Student: The target is an ASCH domain-containing protein from Nostocales: MKALSVRQPWAWAIIYALKDIENRGWPIHYRGDILIHAAKTCTKKEYQVAREFCQGMGIVIPDLISLRRGQVIGIVTIVDCKFSQVASGWGLPGQYHWKLENPREITPIPYIGRLGIFEVPDDLVMEVAA

The starting binder is a nanobody: ELQLVESGGGLVQAGGSLTVSCAASGSGYDIDIMGWSRQAPGKERELVAEISRDGDTNYADTVKGRFTISRDNAKNTLYLQMNSLKPEDTAMYYCAAEAADWTGYSQDAYWGQGTQVTVSG

A model of the two together, with the target as the first chain:
């Protein structure tokens, strides 16, 4: 199953806070389900910026210490990809906006993140009942 | 912007050894994963090796036991030691990095222009 590494707390926001745009400098042509791998690295500065951003949207994020890292944490569906010069909700200006739908939890999988889109064995993936 | 510059490519005889390196430069980036990909003429680009910040490595089956990836996090420099080189290792070798800006909000892949490795014999 395809996977993408995303820095915390943005990986949390995709799965739990309805973050429906992933900002990338490159387009994706794949459409379908993708695993969200929470990257191992998250600095205090990155966390504070994200906390302020989410507060502006009325979203309270978990404490830095409680965020899962170095793990696959959920599944989301890539449904579109468009370059935008205009900010839009979760979308930054001057970025490719990867449109995401249907976020859901999995039983977390400790996994080493890889460059780009990488593969995780399907038999490791167990969705959490809603 | 993060810039990646490869060096150390060249011509080498089969069975020989070569080290290629990649210097990453640019302020305000936090580099997670670095790696090497290669592209032979008429072929698709393929992953050769990658290494995490913590030193966890992954190798293509075609290079396991012959190639060693390493990185110097203080210098943001990536290395590939290539031993027991074969004519089929002939390719343009590209450095790659995944990095975020200081916010972590936007992650990108960055690529160098490549360094040519040619294995004769």
């Amino acid at each position: 199953m395809k996977a993408l590494s995303v820095r915390q707390p943005w990986a949390w926001a995709i799965i739990y806070a309805l973050k429906d745009i992933e900002n990338r400098g490159w387009p994706i042509h794949y459409r379908g389900d993708i695993l969200i791998h929470a990257a191992k690295t998250c600095t205090k500065k990155e966390y504070q910026v994200a906390r302020e951003f989410c507060q502006g949207m009325g979203i309270v994020i978990p404490d830095l210490i409680s965020l899962r890292r170095g793990q696959v944490i959920g599944i989301v569906t890539i449904v579109d990809c468009k370059f935008s010069q205009v900010a839009s909700g979760w979308g930054l200006p001057g970025q490719y906006h990867w449109k995401l739908e249907n976020p859901r939890e999995i039983t977390p999988i400790p996994y080493i993140g890889r460059l780009g889109i990488f593969e995780v064995p399907d038999d490791l993936v167990m969705e959490v009942a809603a | 912007e993060l810039q990646l510059v490869e060096s150390g490519g060249g011509l080498v005889q089969a069975g020989g050894s070569l080290t290629v390196s990649c210097a990453a430069s640019g302020s305000g980036y936090d580099i997670d994963i670095m790696g090497w990909s290669r592209q032979a003429p008429g072929k698709e680009r393929e992953l050769v090796a990658e290494i995490s910040r913590d030193g966890d490595t992954n190798y293509a089956d075609t290079v396991k036991g012959r190639f060693t990836i390493s990185r110097d996090n203080a210098k943001n420099t990536l290395y590939l030691q290539m031993n027991s080189l074969k004519p089929e290792d002939t390719a343009m070798y590209y450095c790659a990095a995944e990095a975020a800006d200081w916010t972590g909000y936007s992650q990108d892949a960055y690529w160098g222009q490549g360094t040519q490795v040619t294995v004769s014999g």

How does it sit?

Tutor: Every structure and binding outcome here is a model's prediction, not a measurement. Numbering runs sequentially along each chain, with no antibody scheme.

In the binder's CDR1, Asp30 forms a salt bridge with target Arg7, and Ile33 lies against target Gly113, Arg114 and Leu115. In CDR2, Glu50 and Asp54 pair with target Arg114 and Lys40. CDR3 sets Tyr105 against target Trp10 and Phe53, and Gln107 against target Val6, Arg7 and Arg24. Edits are always made on the template, the best design so far, beginning with this one.

Student: What happens in the first round, with Asp30Gln and Ala100Tyr?

Tutor: Both original residues touch target Arg7. The variant ranks lower, and its pose is too uncertain to read. Lost charge pairing or crowding by tyrosine could be responsible.

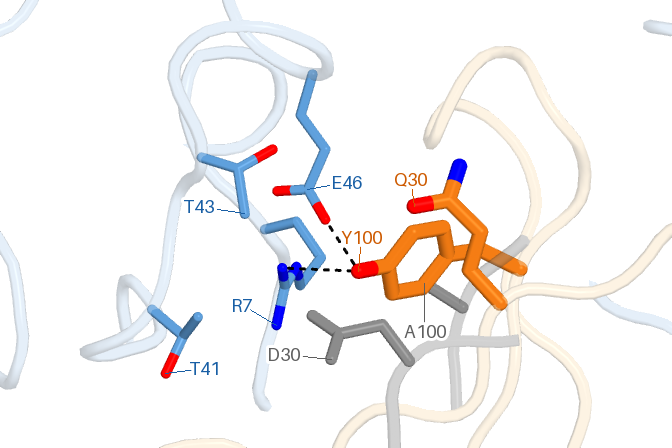
Asp30Gln and Ala100Tyr near target Arg7, Thr41, Thr43 and Glu46, with old side chains gray, new ones orange and target residues blue. Each close-up shows one of several predicted models, with close polar atoms joined by dashes; some don't hold up in repeat predictions, and the text doesn't count them.

Student: And Asp30Asn with Glu50Val?

Tutor: Asp30 pairs with target Arg7, while Glu50 pairs with target Arg114 and hydrogen-bonds to the Leu115 backbone. Predicted affinity is far lower. No reliable pose emerges, but leaving both arginines without these acidic partners is a plausible cause.

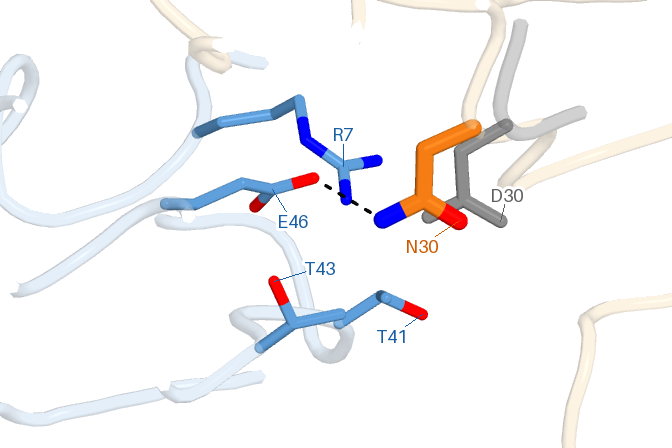
Asp30Asn beside target Arg7, Thr41, Thr43 and Glu46.

Student: What about Asn58Glu?

Tutor: Asn58, in CDR2, rests against target Arg114. The edit is expected to reduce affinity. An acid near arginine sounds attractive, and without a trustworthy pose the result stays unexplained.

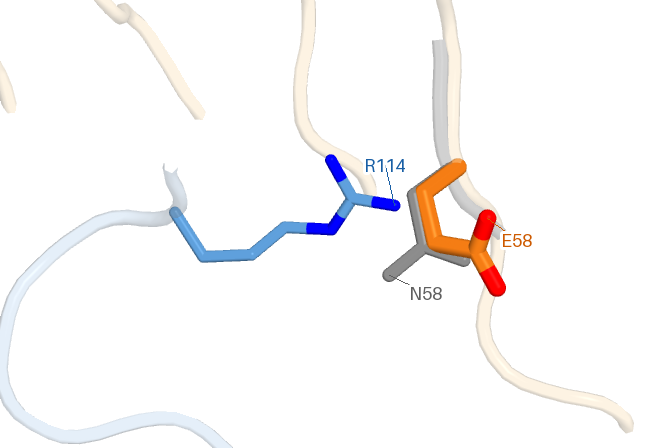
Asn58Glu beside target Arg114.

Student: How does Asp54Glu fare?

Tutor: Asp54 makes the salt bridge to target Lys40. The ranking barely moves, so the template stays. The longer glutamate touches Lys40 without bridging to it, and binder Asp30 loses its backbone hydrogen bond to target Arg7. Neither bond seems decisive.

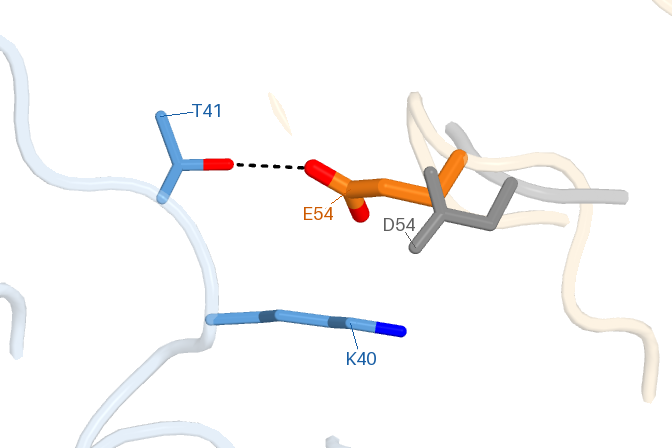
Asp54Glu with target Lys40 and Thr41.

Student: What does Ala100Gly do?

Tutor: Ala100 sits against target Arg7. The modelled interaction gets weaker, with no dependable placement of the binder. Glycine removes a methyl group and frees the backbone, so it may cost packing or loosen CDR3.

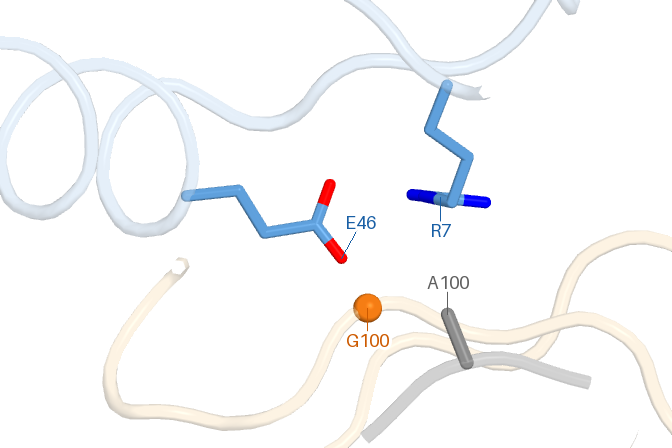
Ala100Gly near target Arg7 and Glu46.

Student: And Glu50Ser?

Tutor: Glu50 engages target Arg114 and the Leu115 backbone. This variant is expected to be a weaker binder. Its contacts are uncertain, but a short, neutral serine cannot supply the salt bridge, which probably matters.

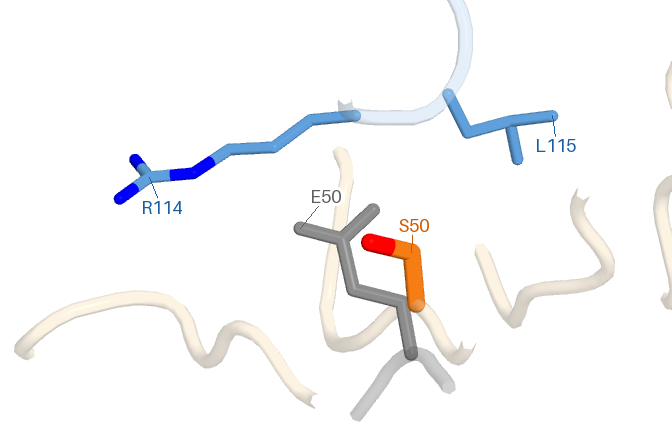
Glu50Ser with target Arg114 and Leu115.

Student: How about Gly104Phe with Asp108Ile?

Tutor: Both lie in CDR3. The Gly104 backbone hydrogen-bonds to target Trp10, and Asp108 to the backbone of target Gly25. The variant ranks far lower, and its geometry cannot be trusted. A bulky ring may not fit where glycine sits, and isoleucine's side chain cannot hydrogen-bond, but this round does not separate the two effects.

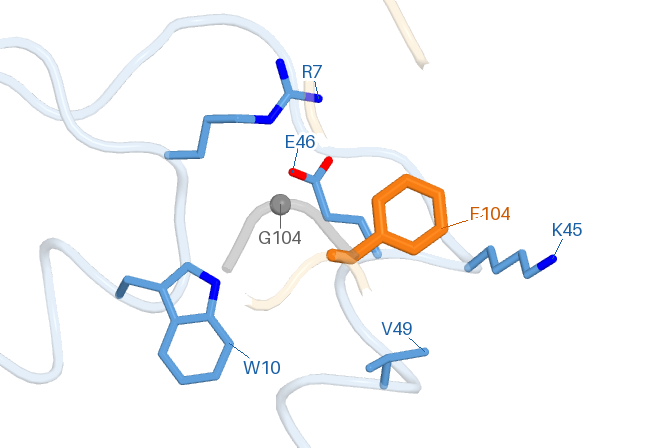
Gly104Phe near target Arg7, Trp10, Lys45, Glu46 and Val49.

Student: What comes of Ser106Ile together with Ala109Leu?

Tutor: Ser106 hydrogen-bonds to target Gln95, and Ala109, also in CDR3, only grazes target Trp26. The pair ranks far higher and becomes the template. Ile106 packs against target Leu92 and Gln95, while Leu109 brushes target Trp26, Leu115 and Gly116. Larger side chains may fill the interface better, though neither edit can be credited alone.

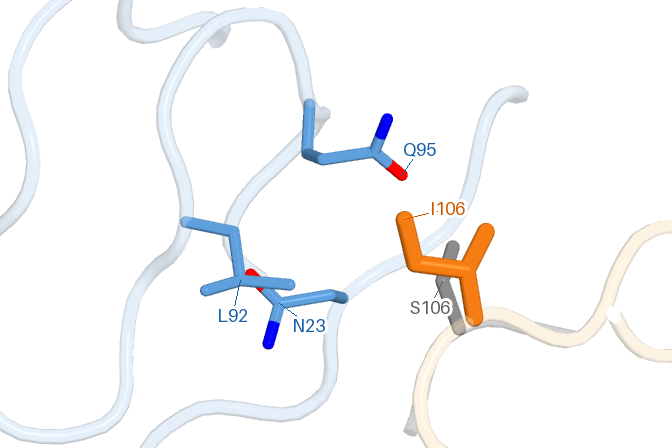
Ser106Ile with target Asn23, Leu92 and Gln95.

Student: What happens with Glu50Asp?

Tutor: Glu50 bridges to target Arg114 and bonds to the target's Leu115 backbone. Predicted affinity is about the same, so glutamate stays. Aspartate keeps both interactions and adds packing against Leu115, as do binder Ala96 and Leu109. Taken with the serine result, this suggests that charge matters more here than exact length.

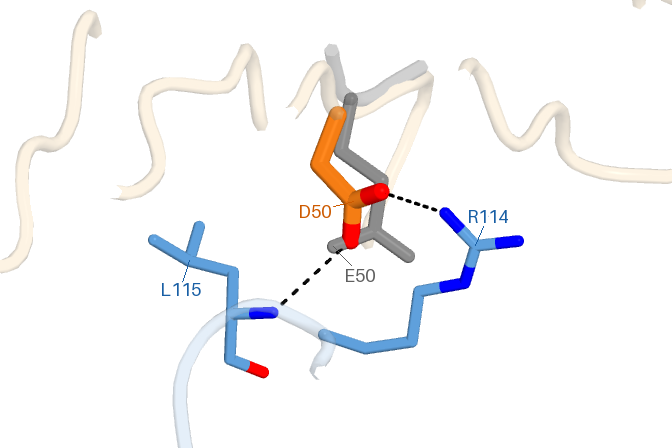
Glu50Asp beside target Arg114 and Leu115.

Student: And Ile106Gln?

Tutor: Ile106 lies against target Leu92 and Gln95. The edit is expected to enhance affinity and joins the template. Gln106 hydrogen-bonds to target Gln95, and binder Asp108 gains a hydrogen bond to target Trp26, although CDR3 gives up some packing against target Val49 and Lys19. Glutamine may suit this spot by combining serine's ability to hydrogen-bond with a longer reach.

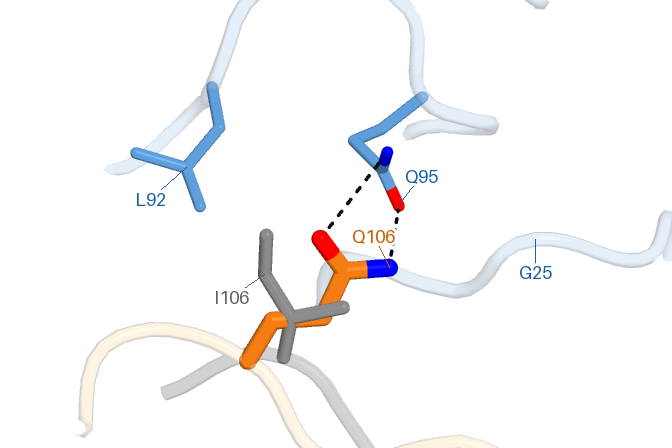
Ile106Gln near target Gly25, Leu92 and Gln95.

Student: What does Gly104Asn do?

Tutor: Gly104 bonds through its backbone to target Trp10. The modelled interaction is essentially unchanged, and the edit is not kept. Asn104 loses that bond and only skims target Leu92. New packing elsewhere, against target Thr41, Lys40 and Glu46, may compensate.

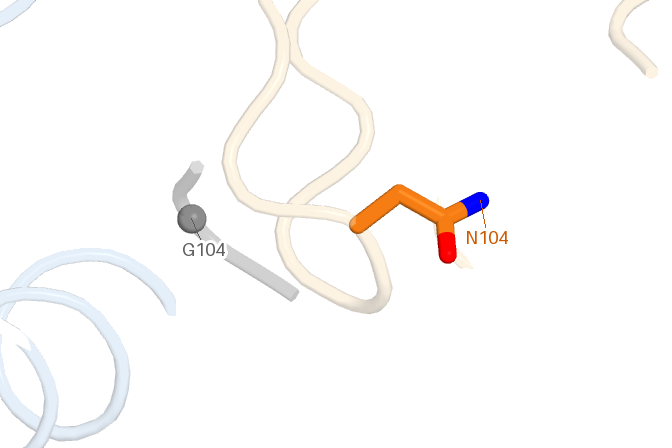
Gly104Asn, with the old binder laid onto the new pose and no target residue close enough to be drawn.

Student: How does Asp108Ser fare?

Tutor: In this template, Asp108 rests against target Arg24 and hydrogen-bonds to target Trp26 and the Gly25 backbone. The variant is expected to be a much weaker binder. Serine keeps only the Gly25 bond, and neighbouring binder Gln107 loses its bond to the backbone of target Ser5. Aspartate seems to hold this polar network together, perhaps helped by its negative charge near Arg24.

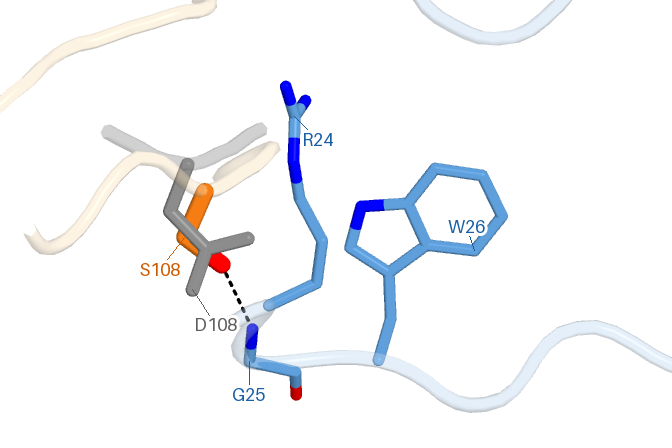
Asp108Ser with target Arg24, Gly25 and Trp26.

Student: What about Arg53Asp with Asn58Glu?

Tutor: In CDR2, Arg53 sits near the similarly charged target Arg7, and Asn58 touches target Arg114. Predicted affinity is far lower. Asp53 hydrogen-bonds to target Thr41, Glu58 still touches Arg114, and binder Asp32 gains a salt bridge to Arg7, so the contacts do not explain the drop. Asn58Glu ranks lower by itself on the starting design and may contribute here.

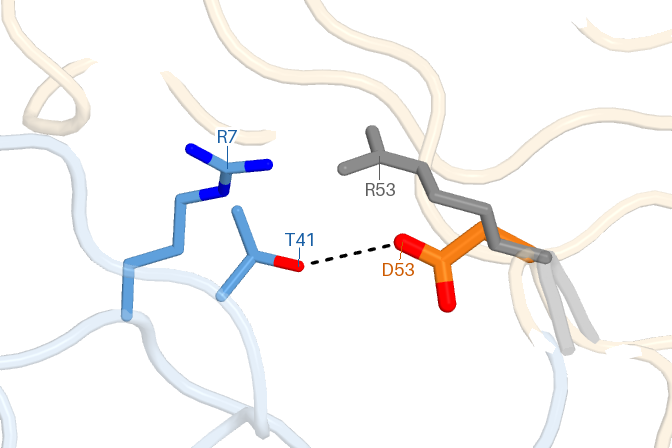
Arg53Asp near target Arg7 and Thr41.

Student: And Asp108Gly?

Tutor: Asp108 engages target Arg24, Gly25 and Trp26. The modelled interaction gets much weaker. Glycine barely reaches Trp26, and added CDR3 packing against target Val49 and Trp26 does not make up the difference. As with serine, losing the carboxylate's contacts is the likely cause.

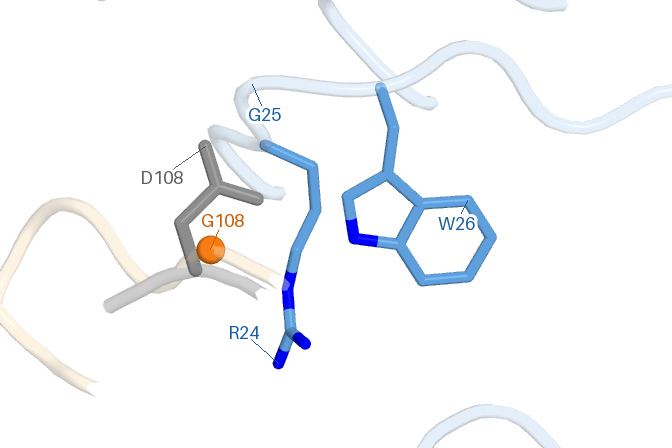
Asp108Gly beside target Arg24, Gly25 and Trp26.

Student: What comes of Trp102Pro?

Tutor: In this template, Trp102 of CDR3 holds target Lys45, in a helix, through a backbone hydrogen bond. The variant ranks higher and becomes the template. Pro102 keeps that bond, and binder Ala100 gains packing against target Glu46, while binder Gly104 loses its bond to target Trp10. The large aromatic ring appears dispensable, and proline may stiffen the loop in a suitable shape.

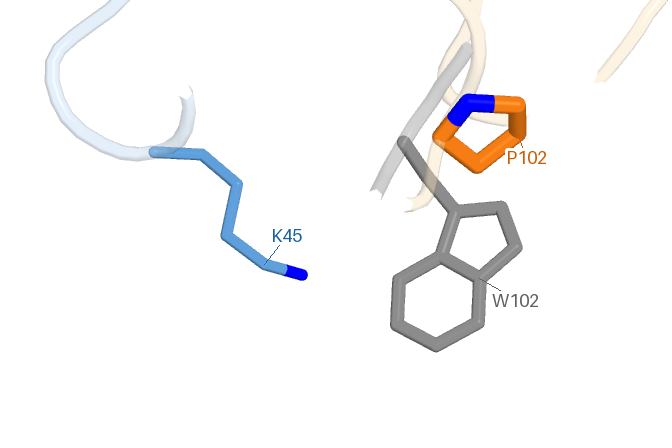
Trp102Pro with target Lys45.

Student: How about Asp54Thr?

Tutor: Asp54 pairs with target Lys40. Predicted affinity hardly changes, and aspartate stays. Threonine makes only a glancing contact with the lysine. Together with the glutamate result, that suggests this salt bridge contributes little.

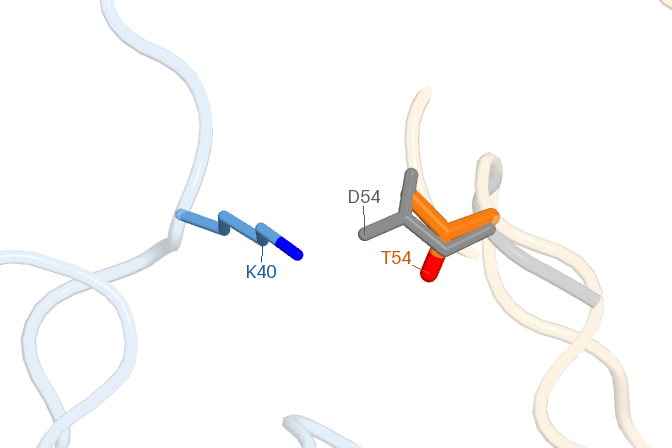
Asp54Thr beside target Lys40.

Student: And Ala97Val?

Tutor: Ala97, near the start of CDR3, grazes target Leu115. The variant ranks about level with the template and is not carried forward. Valine also only grazes Leu115, although binder Leu109 now packs against that residue. Position 97 is probably too peripheral for this change to matter.

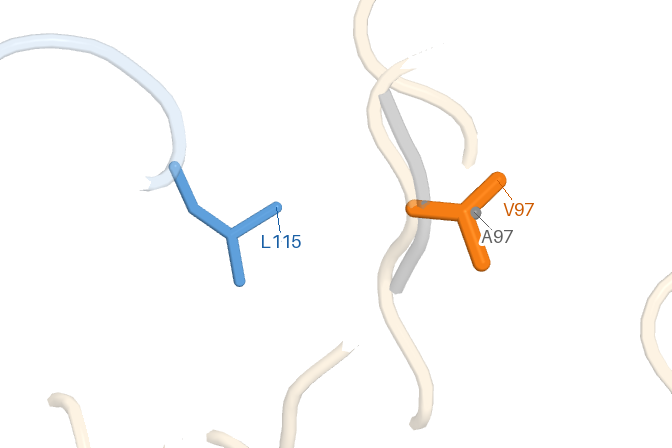
Ala97Val near target Leu115.

Student: Which design is best overall?

Tutor: The one carrying Trp102Pro, Ser106Gln and Ala109Leu. It ranks far higher than the start, and its interface is predicted with confidence. Its sequence is: ELQLVESGGGLVQAGGSLTVSCAASGSGYDIDIMGWSRQAPGKERELVAEISRDGDTNYADTVKGRFTISRDNAKNTLYLQMNSLKPEDTAMYYCAAEAADPTGYQQDLYWGQGTQVTVSG

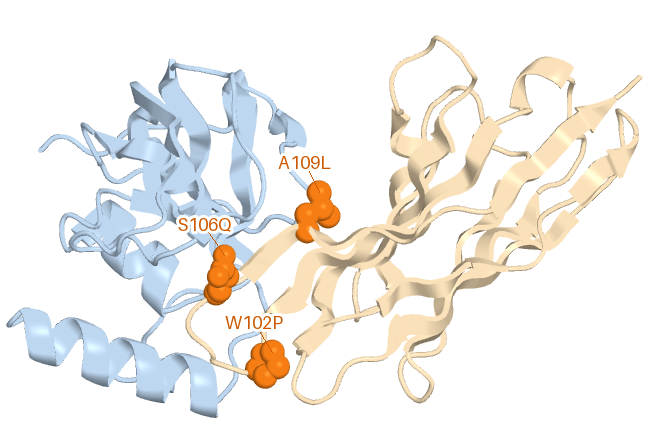
The whole final complex, with the target pale blue, the binder pale orange and the side chains that differ from the start as orange spheres.

Student: So what does this target want from a binder?

Tutor: The predictions favor an acid of either length at binder position 50, facing target Arg114, and aspartate at 108, beside target Arg24, Gly25 and Trp26. Binder Asp30 probably helps at target Arg7, though it is never edited alone.

In CDR3, they favor alanine at 100, proline at 102 and glutamine at 106 to bond with target Gln95. Leucine at 109 accompanies these, but its own contribution is unknown. Binder Ile33, Tyr105 and Gln107 also carry the modelled interface, the first two through packing and the last through hydrogen bonds as well, with no alternatives tried. Positions 54 and 97 tolerate the replacements tested, and 104 accepts asparagine.

The predictions argue against removing the acid at 50 or 108, placing glutamate at 58 or putting glycine at 100. Aromatic rings at 100 and 104 also look unfavorable, although that evidence comes only from paired edits.